Biochemist: The target is a surface antigen domain-containing protein from Burkholderiales: MKRFLTIMVLLGGVATSVQAQSNLRFLQNTPISKFKGADTELLTKALNQALDTGEDGTPVTWKNNDTGSSGSITPSKDPEGRSNCRKALVKNRHQKLYNATEAVFCKANDKWKLVSN

The starting nanobody, numbered sequentially along its chain, is: QVQLVESGGGLVQPGGSLRLSCAASGSLFFLFPMGWYRQAPGKQRELVAHIASDGSTNYADSVKGRFTISRDNAKNTVYLQMNSLKPEDTAVYYCNELFPVDTDDGEEEAAPRGSWGQGTQVTVSS

Predicted complex (target, then binder):
């Protein structure tokens, strides 16, 4: 465990308290950081399923009752109209943590590769 | 799971610049916050900078204004641009995915999620 806390006991002279926690804010928006390996496998399967065969606008969902993790992938048309690309809206949840991320994937060598987000 | 390969280190004079790269494996890189750490001889590894999946950044006070973290999610790569290098910046630099851990104080802090790569040596000397 590592902390961003420095306590300066220099107020006989100068004391600076380093505020501990810029890290807390970005962590509140990252449910995937709490995902276990089984969760990321489910997410990856759902992402590939959505991109390969998902209907535009229809979410492909996944859930792991053992971890409390879940999410969805909603595919849609590529904003630039490229025929080998699709946009994905990726929603992730772990307990009360939640976020949504959009990304564009293009298929190369039978694999979906991220090209923007 | 995730493999991380750091590169771009070298020997540089004080005031010089280097750009480090960290290549990550895995299709989910774009979702993870990433961080650069460094470890000087005889010291603990410390978080130098981090970047969230949305691009927001944070820096240790010792490097603010001199270092810039960035990412290219399409290339599965995170970068550390290091300017105005000082001898105190001499260390092996490592990248990692980050995740929250609770501290004894009841706070959360970022911790490395994966295994460490080999790192890349940065040496700043005249």
């Amino acid at each position: 465990m590592k902390r961003f806390l420095t306590i300066m006991v220099l107020l006989g002279g100068v004391a600076t308290s380093v505020q501990a926690q810029s890290n807390l804010r970005f962590l509140q928006n990252t449910p995937i950081s709490k995902f276990k390996g089984a969760d990321t496998e489910l997410l990856t399967k759902a992402l590939n399923q959505a991109l390969d065969t998902g209907e535009d606008g229809t979410p492909v969902t996944w859930k792991n009752n053992d971890t409390g993790s879940s999410g969805s992938i909603t595919p849609s048309k590529d904003p630039e109209g490229r025929s080998n690309c699709r946009k994905a809206l990726v929603k992730n949840r772990h307990q009360k943590l939640y976020n949504a991320t959009e990304a564009v994937f293009c298929k190369a060598n039978d694999k979906w590769k991220l090209v923007s987000n | 799971q995730v493999q991380l390969v750091e590169s771009g280190g070298g020997l540089v004079q004080p005031g010089g610049s280097l750009r480090l790269s960290c290549a990550a494996s895995g299709s989910l890189f774009f979702l993870f916050p990433m961080g650069w750490y460094r470890q000087a001889p005889g010291k603990q590894r410390e978080l130098v900078a981090h970047i969230a999946s949305d691009g927001s950044t944070n820096y240790a006070d010792s490097v603010k204004g001199r270092f810039t973290i960035s990412r290219d999610n399409a290339k599965n790569t995170v970068y550390l641009q290091m300017n105005s290098l000082k001898p105190e910046d001499t260390a092996v630099y490592y990248c990692n995915e980050l995740f929250p851990v609770d501290t004894d104080d009841g706070e959360e802090e970022a911790a490395p999620r994966g295994s460490w790569g080999q790192g890349t040596q940065v040496t700043v000397s005249s």

Structural biologist: Every structure and binding outcome here comes from computation, and nothing is measured.

Biochemist: Does R to L at binder position 113 improve predicted complementarity with the target?

Structural biologist: No, predicted binding worsens sharply. R113, in CDR3, hydrogen-bonds to the backbone of target F35. Leucine's side chain cannot donate that bond, and the variant has no reliable placement, so the arginine probably anchors the loop. The start remains the working design.

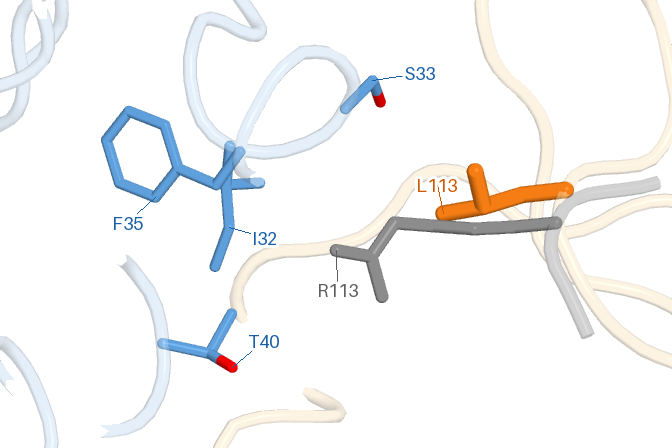
R to L at 113 near target I32, S33, F35 and T40, with the old side chain gray, the new one orange and target residues blue. Throughout, dashed lines are the polar contacts of just the one model drawn; the text goes by what most predictions agree on, which may be fewer bonds.

Biochemist: Is predicted binding lost with F to S at 99 and A to M at 110?

Structural biologist: Yes, it declines steeply, and both edits are dropped. In CDR3, F99 rests against target S33, while A110 grazes target F4, F26 and L27. One edit removes bulk and the other adds it, and without a trustworthy model of the complex I can't separate their effects.

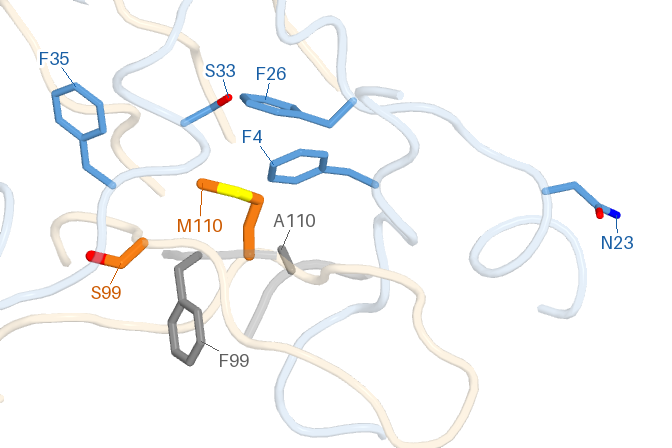
F to S at 99 and A to M at 110, with target F4, N23, F26, S33 and F35.

Biochemist: Is D to L at 105 expected to enhance or reduce affinity?

Structural biologist: Neither, so D105 stays. The nanobody repositions, but neither residue at this CDR3 site holds a lasting target contact, which may be why the charge can go.

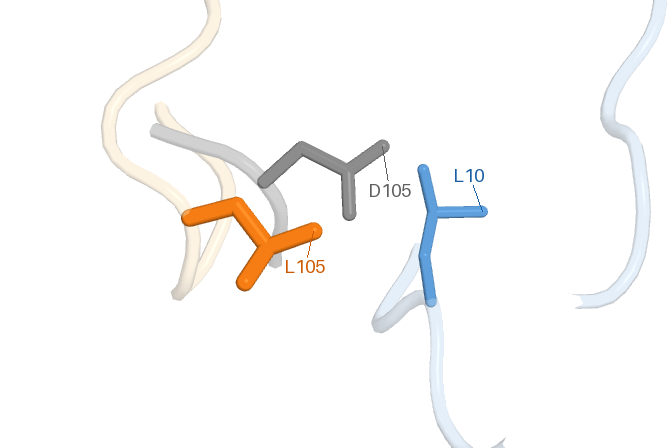
D to L at 105 near target L10, with the old binder overlaid on the new pose.

Biochemist: Do S to A at 27 and D to N at 105 improve the modelled fit?

Structural biologist: No, predicted binding is essentially unchanged, and neither is kept. S27 in CDR1 only brushes target T44. Alanine gives that up, and N105, like the aspartate, finds no consistent partner. The binding mode moves, but both side chains seem peripheral.

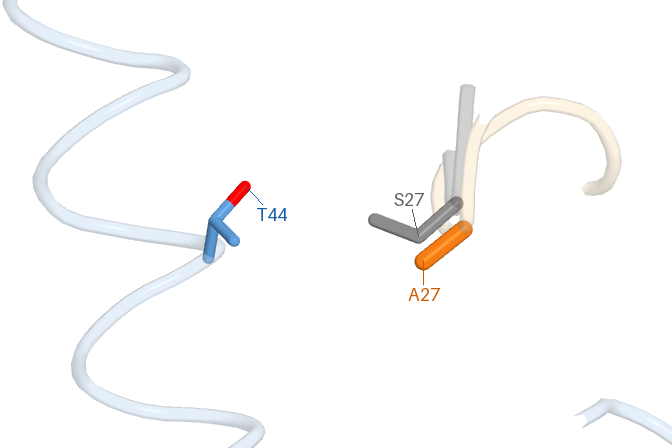
S to A at 27, with target T44.

Biochemist: Does L to T at 28 cost us predicted binding?

Structural biologist: Yes, a great deal, so L28 stays. This CDR1 leucine nestles against target I32, T40 and L43, a largely nonpolar helical surface. Threonine is shorter and more polar, and likely can't fill that space. No dependable complex emerges.

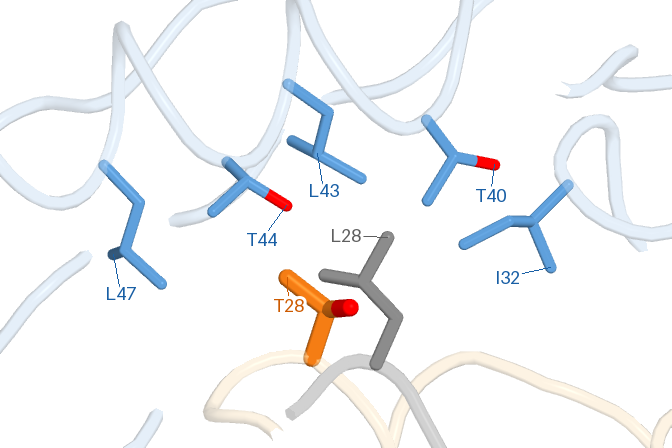
L to T at 28, with target I32, T40, L43, T44 and L47.

Biochemist: Should F to L at 30 raise or lower predicted affinity?

Structural biologist: It is expected to lower it greatly, and we keep F30. Its ring, in CDR1, lies across T101, A103, F105 and L114 on the target's strands. With leucine the docking becomes uncertain. I infer that this patch needs a broad, flat side chain, beyond simple hydrophobicity.

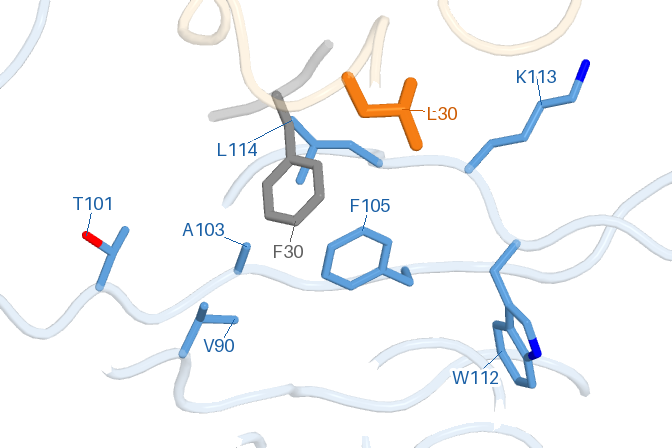
F to L at 30, with target V90, T101, A103, F105 and L114.

Biochemist: Does L to F at 98 improve predicted complementarity?

Structural biologist: No, computed binding is about the same, so L98 stays. Both residues hydrogen-bond to target S33 through the CDR3 backbone. Phenylalanine also reaches target L24 and L27 as the nanobody resettles, but that extra nonpolar contact brings no evident gain.

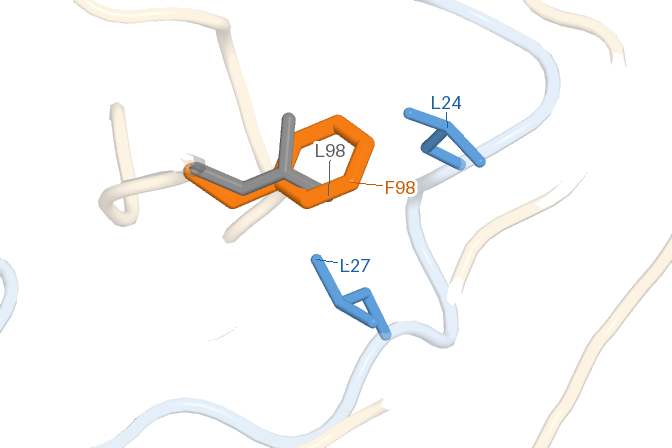
L to F at 98 beside target L24 and L27, with the old binder overlaid on the new pose.

Biochemist: Is binding lost in the prediction with F to R at 30 and D to E at 105?

Structural biologist: Yes, it falls heavily, and the pair is discarded. No convincing arrangement is found. Arginine would bring charge to the mostly nonpolar strand patch that F30 covers, whereas binder D105 has no regular partner to lose. I suspect the arginine, though it isn't tested alone.

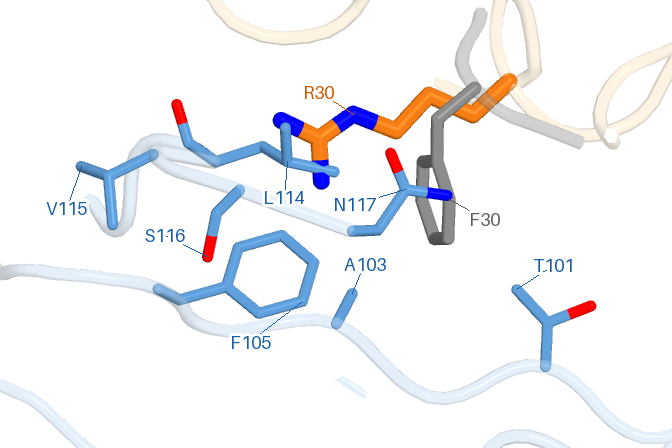
F to R at 30 near target T101, A103, F105 and L114, with the variant overlaid on the earlier design's pose.

Biochemist: Is L to P at 28 expected to be affinity-enhancing or affinity-reducing?

Structural biologist: Strongly reducing, so it isn't adopted. The model can no longer place the nanobody reliably. Proline lacks leucine's reach toward target I32, T40 and L43, and it constrains the backbone. Like the threonine result, this suggests the site needs a longer nonpolar side chain.

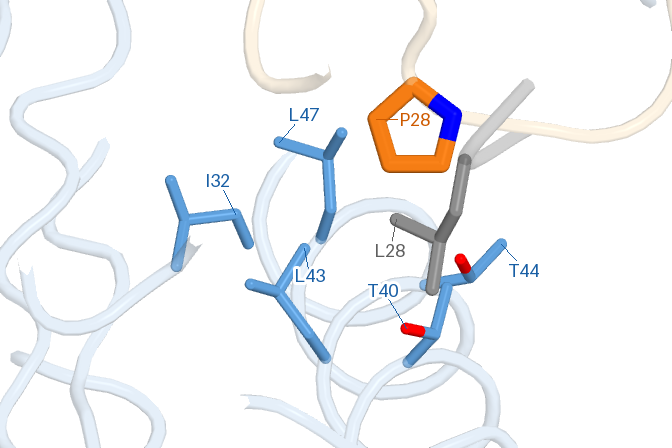
L to P at 28, with target I32, T40, L43, T44 and L47.

Biochemist: Do F to L at 30 and D to R at 102 give a better modelled interface?

Structural biologist: No, predicted binding is much worse, and neither carries forward. D102 in CDR3 has no persistent contact here, and the variant yields no credible complex. Losing the F30 ring from the target's strands is enough by itself, so we learn little about the charge reversal.

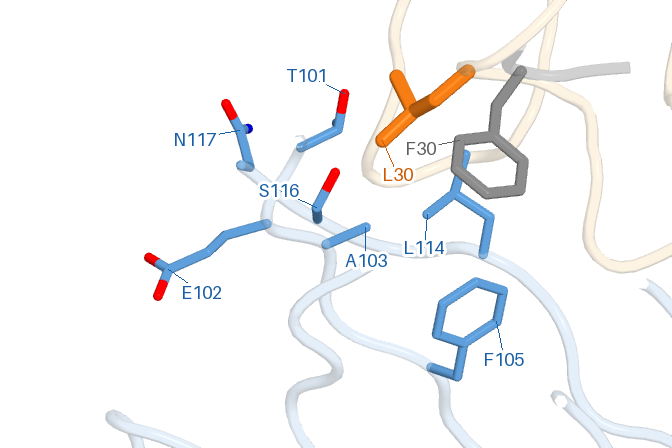
F to L at 30, with target T101, A103, F105, L114 and N117.

Biochemist: Does predicted binding suffer with F to L at 30 and E to D at 109?

Structural biologist: Yes, severely, and the working design stands. E109 in CDR3 lies against target R3, and aspartate keeps its charge with less reach. The docking is again unresolved, and removing the F30 ring probably masks any effect of that shortening.

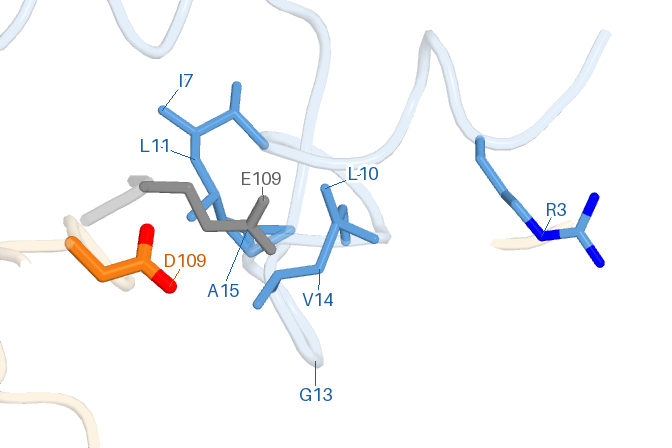
E to D at 109, with target R3, I7, L10 and L11.

Biochemist: Is P to H at 100 expected to strengthen or weaken binding?

Structural biologist: It is expected to strengthen it, and this becomes the working design. P100 in CDR3 touches target L27 and K34. Histidine keeps both, adds target S33, and forms a main-chain hydrogen bond with it. As the nanobody adjusts, binder L98 meets target F26, and binder D102 forms a salt bridge with target K34. Proline has no backbone NH and restricts the loop, so removing it may be what helps.

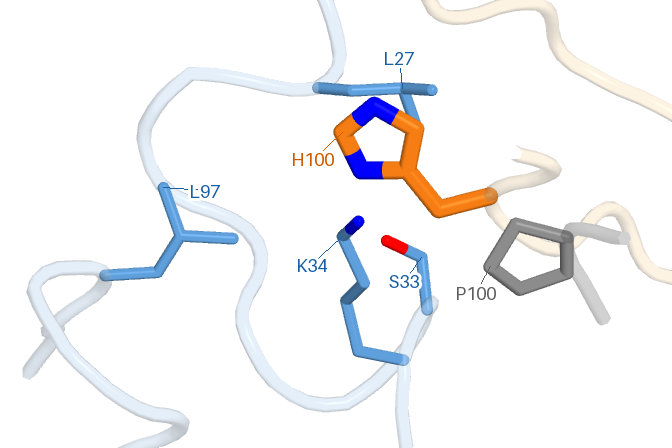
P to H at 100, with target L27, S33, K34 and L97.

Biochemist: Do L to I at 98 and P to L at 112 improve predicted complementarity?

Structural biologist: No, predicted binding worsens markedly, and both are dropped. In CDR3, L98 sits against target F26 and P112 against target V18. I98 only skims target L24, L27 and S33, and L112 has no stable partner. The nanobody moves, and H100 loses its main-chain bond to target S33. Either edit could be reshaping the loop.

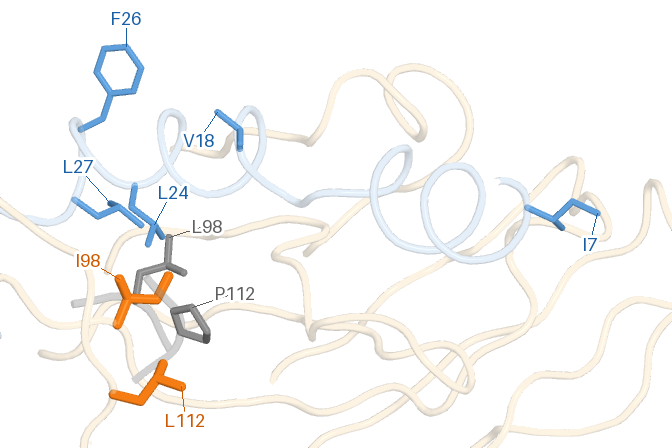
L to I at 98 and P to L at 112, with target V18, L24, F26 and L27.

Biochemist: Is predicted binding lost with S to A at 27 and H to G at 100?

Structural biologist: No, it's roughly preserved, though the working design keeps S27 and H100. Alanine loses the faint contact with target T44. In an altered orientation, glycine only grazes target L27, S33 and K34, without histidine's main-chain bond. The contacts don't explain the tie, but it fits the idea that leaving proline matters more than gaining histidine.

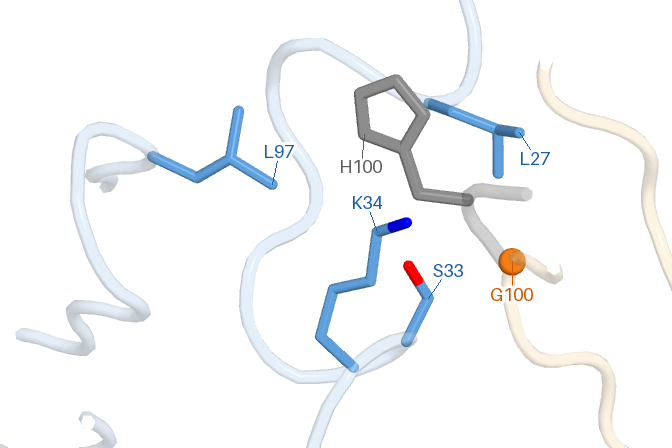
H to G at 100, with target L27, S33, K34 and L97.

Biochemist: Should F to R at 99 enhance or reduce computed affinity?

Structural biologist: It is expected to enhance it, and R99 joins the working design. Phenylalanine leans on target S33, while arginine scarcely reaches it and gains no new partner. The contacts don't account for the improvement.

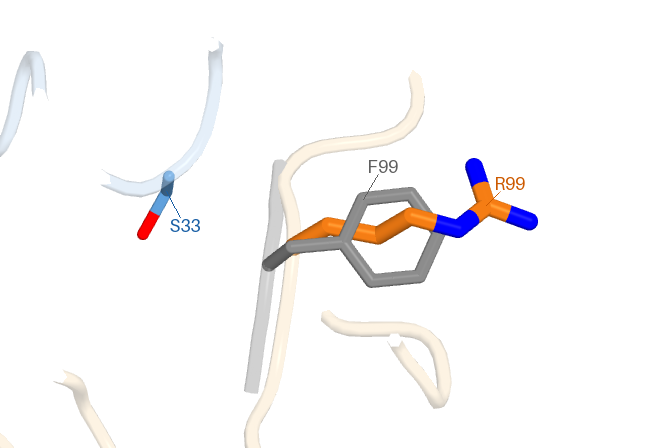
F to R at 99, with target S33.

Biochemist: Do H to L at 100 and A to I at 110 improve the modelled fit?

Structural biologist: Yes, predicted binding improves, and both enter the working design. Here H100 touches target L27, S33 and K34 and hydrogen-bonds to the L27 backbone. Leucine keeps those neighbours, adds target Q28, and bonds main chain to main chain with S33 instead. A110 merely brushes target L24 and L27, whereas isoleucine presses against L27. The nanobody shifts, and its P33 leaves target F26 and T30. Better nonpolar cover of target L27 may explain the gain, but neither edit can take sole credit.

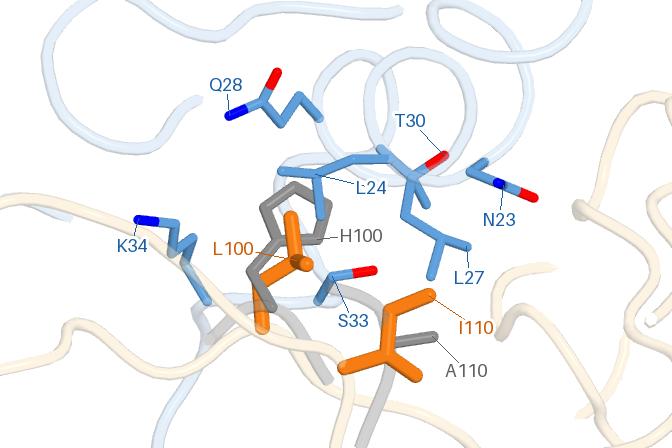
H to L at 100 and A to I at 110, with target L24, L27, Q28, S33 and K34.

Biochemist: Is predicted binding lost with F to L at 30 and R to Y at 113?

Structural biologist: Yes, it drops sharply, and neither is kept. F30 covers the strand patch, now including target N117, and R113 bonds to the backbone of target F35. With both replaced, no reliable complex forms in the model. Leucine at 30 is damaging alone in the earlier round, so tyrosine's own effect is unclear.

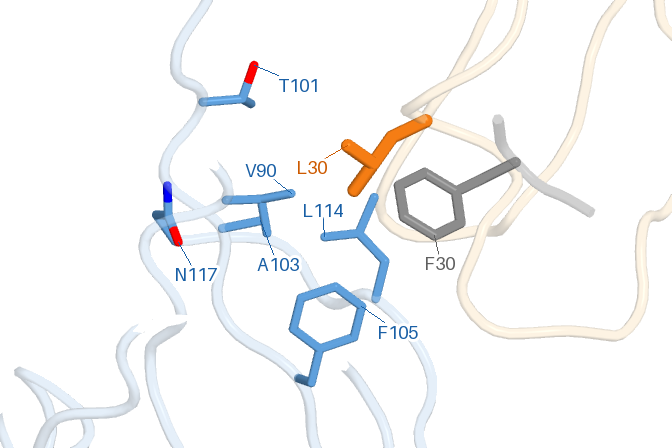
F to L at 30, with target V90, T101, A103, F105, L114 and N117.

Biochemist: Which design comes out best overall?

Structural biologist: The one with F to R at 99, P to L at 100 and A to I at 110. It is predicted to bind far better than the start, with a confidently modelled interface: QVQLVESGGGLVQPGGSLRLSCAASGSLFFLFPMGWYRQAPGKQRELVAHIASDGSTNYADSVKGRFTISRDNAKNTVYLQMNSLKPEDTAVYYCNELRLVDTDDGEEEIAPRGSWGQGTQVTVSS

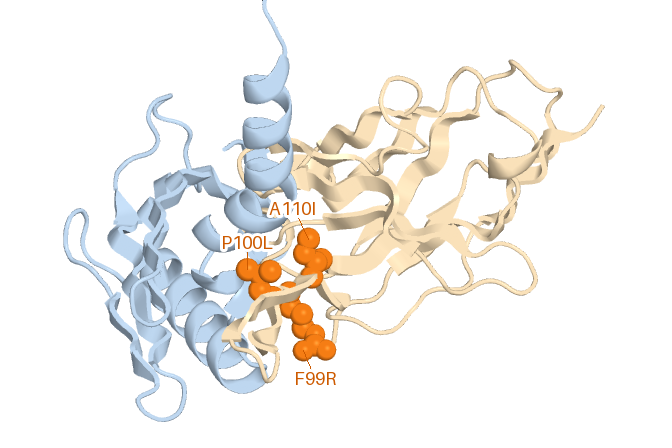
The final complex, with the target pale blue, the binder pale orange and side chains that differ from the start as orange spheres.

Biochemist: What does this target want from a binder?

Structural biologist: The predictions favor nonpolar anchors in CDR1: leucine at 28 against target T40 and L43, and phenylalanine at 30 across the strands. Binder L31 and F32 cover target I32 alongside them, though neither is varied.

In CDR3, they favor arginine at 113 for the target F35 backbone, and leucine at 100 together with isoleucine at 110 around target L27. Acidic binder residues 102 and 108 pair with target K34, and arginine is preferred at 99 for unclear reasons. Binder positions 27 and 105 look tolerant.

They argue against shortening L28, replacing the F30 ring, putting leucine at 113, keeping proline at 100, or combining isoleucine at 98 with leucine at 112.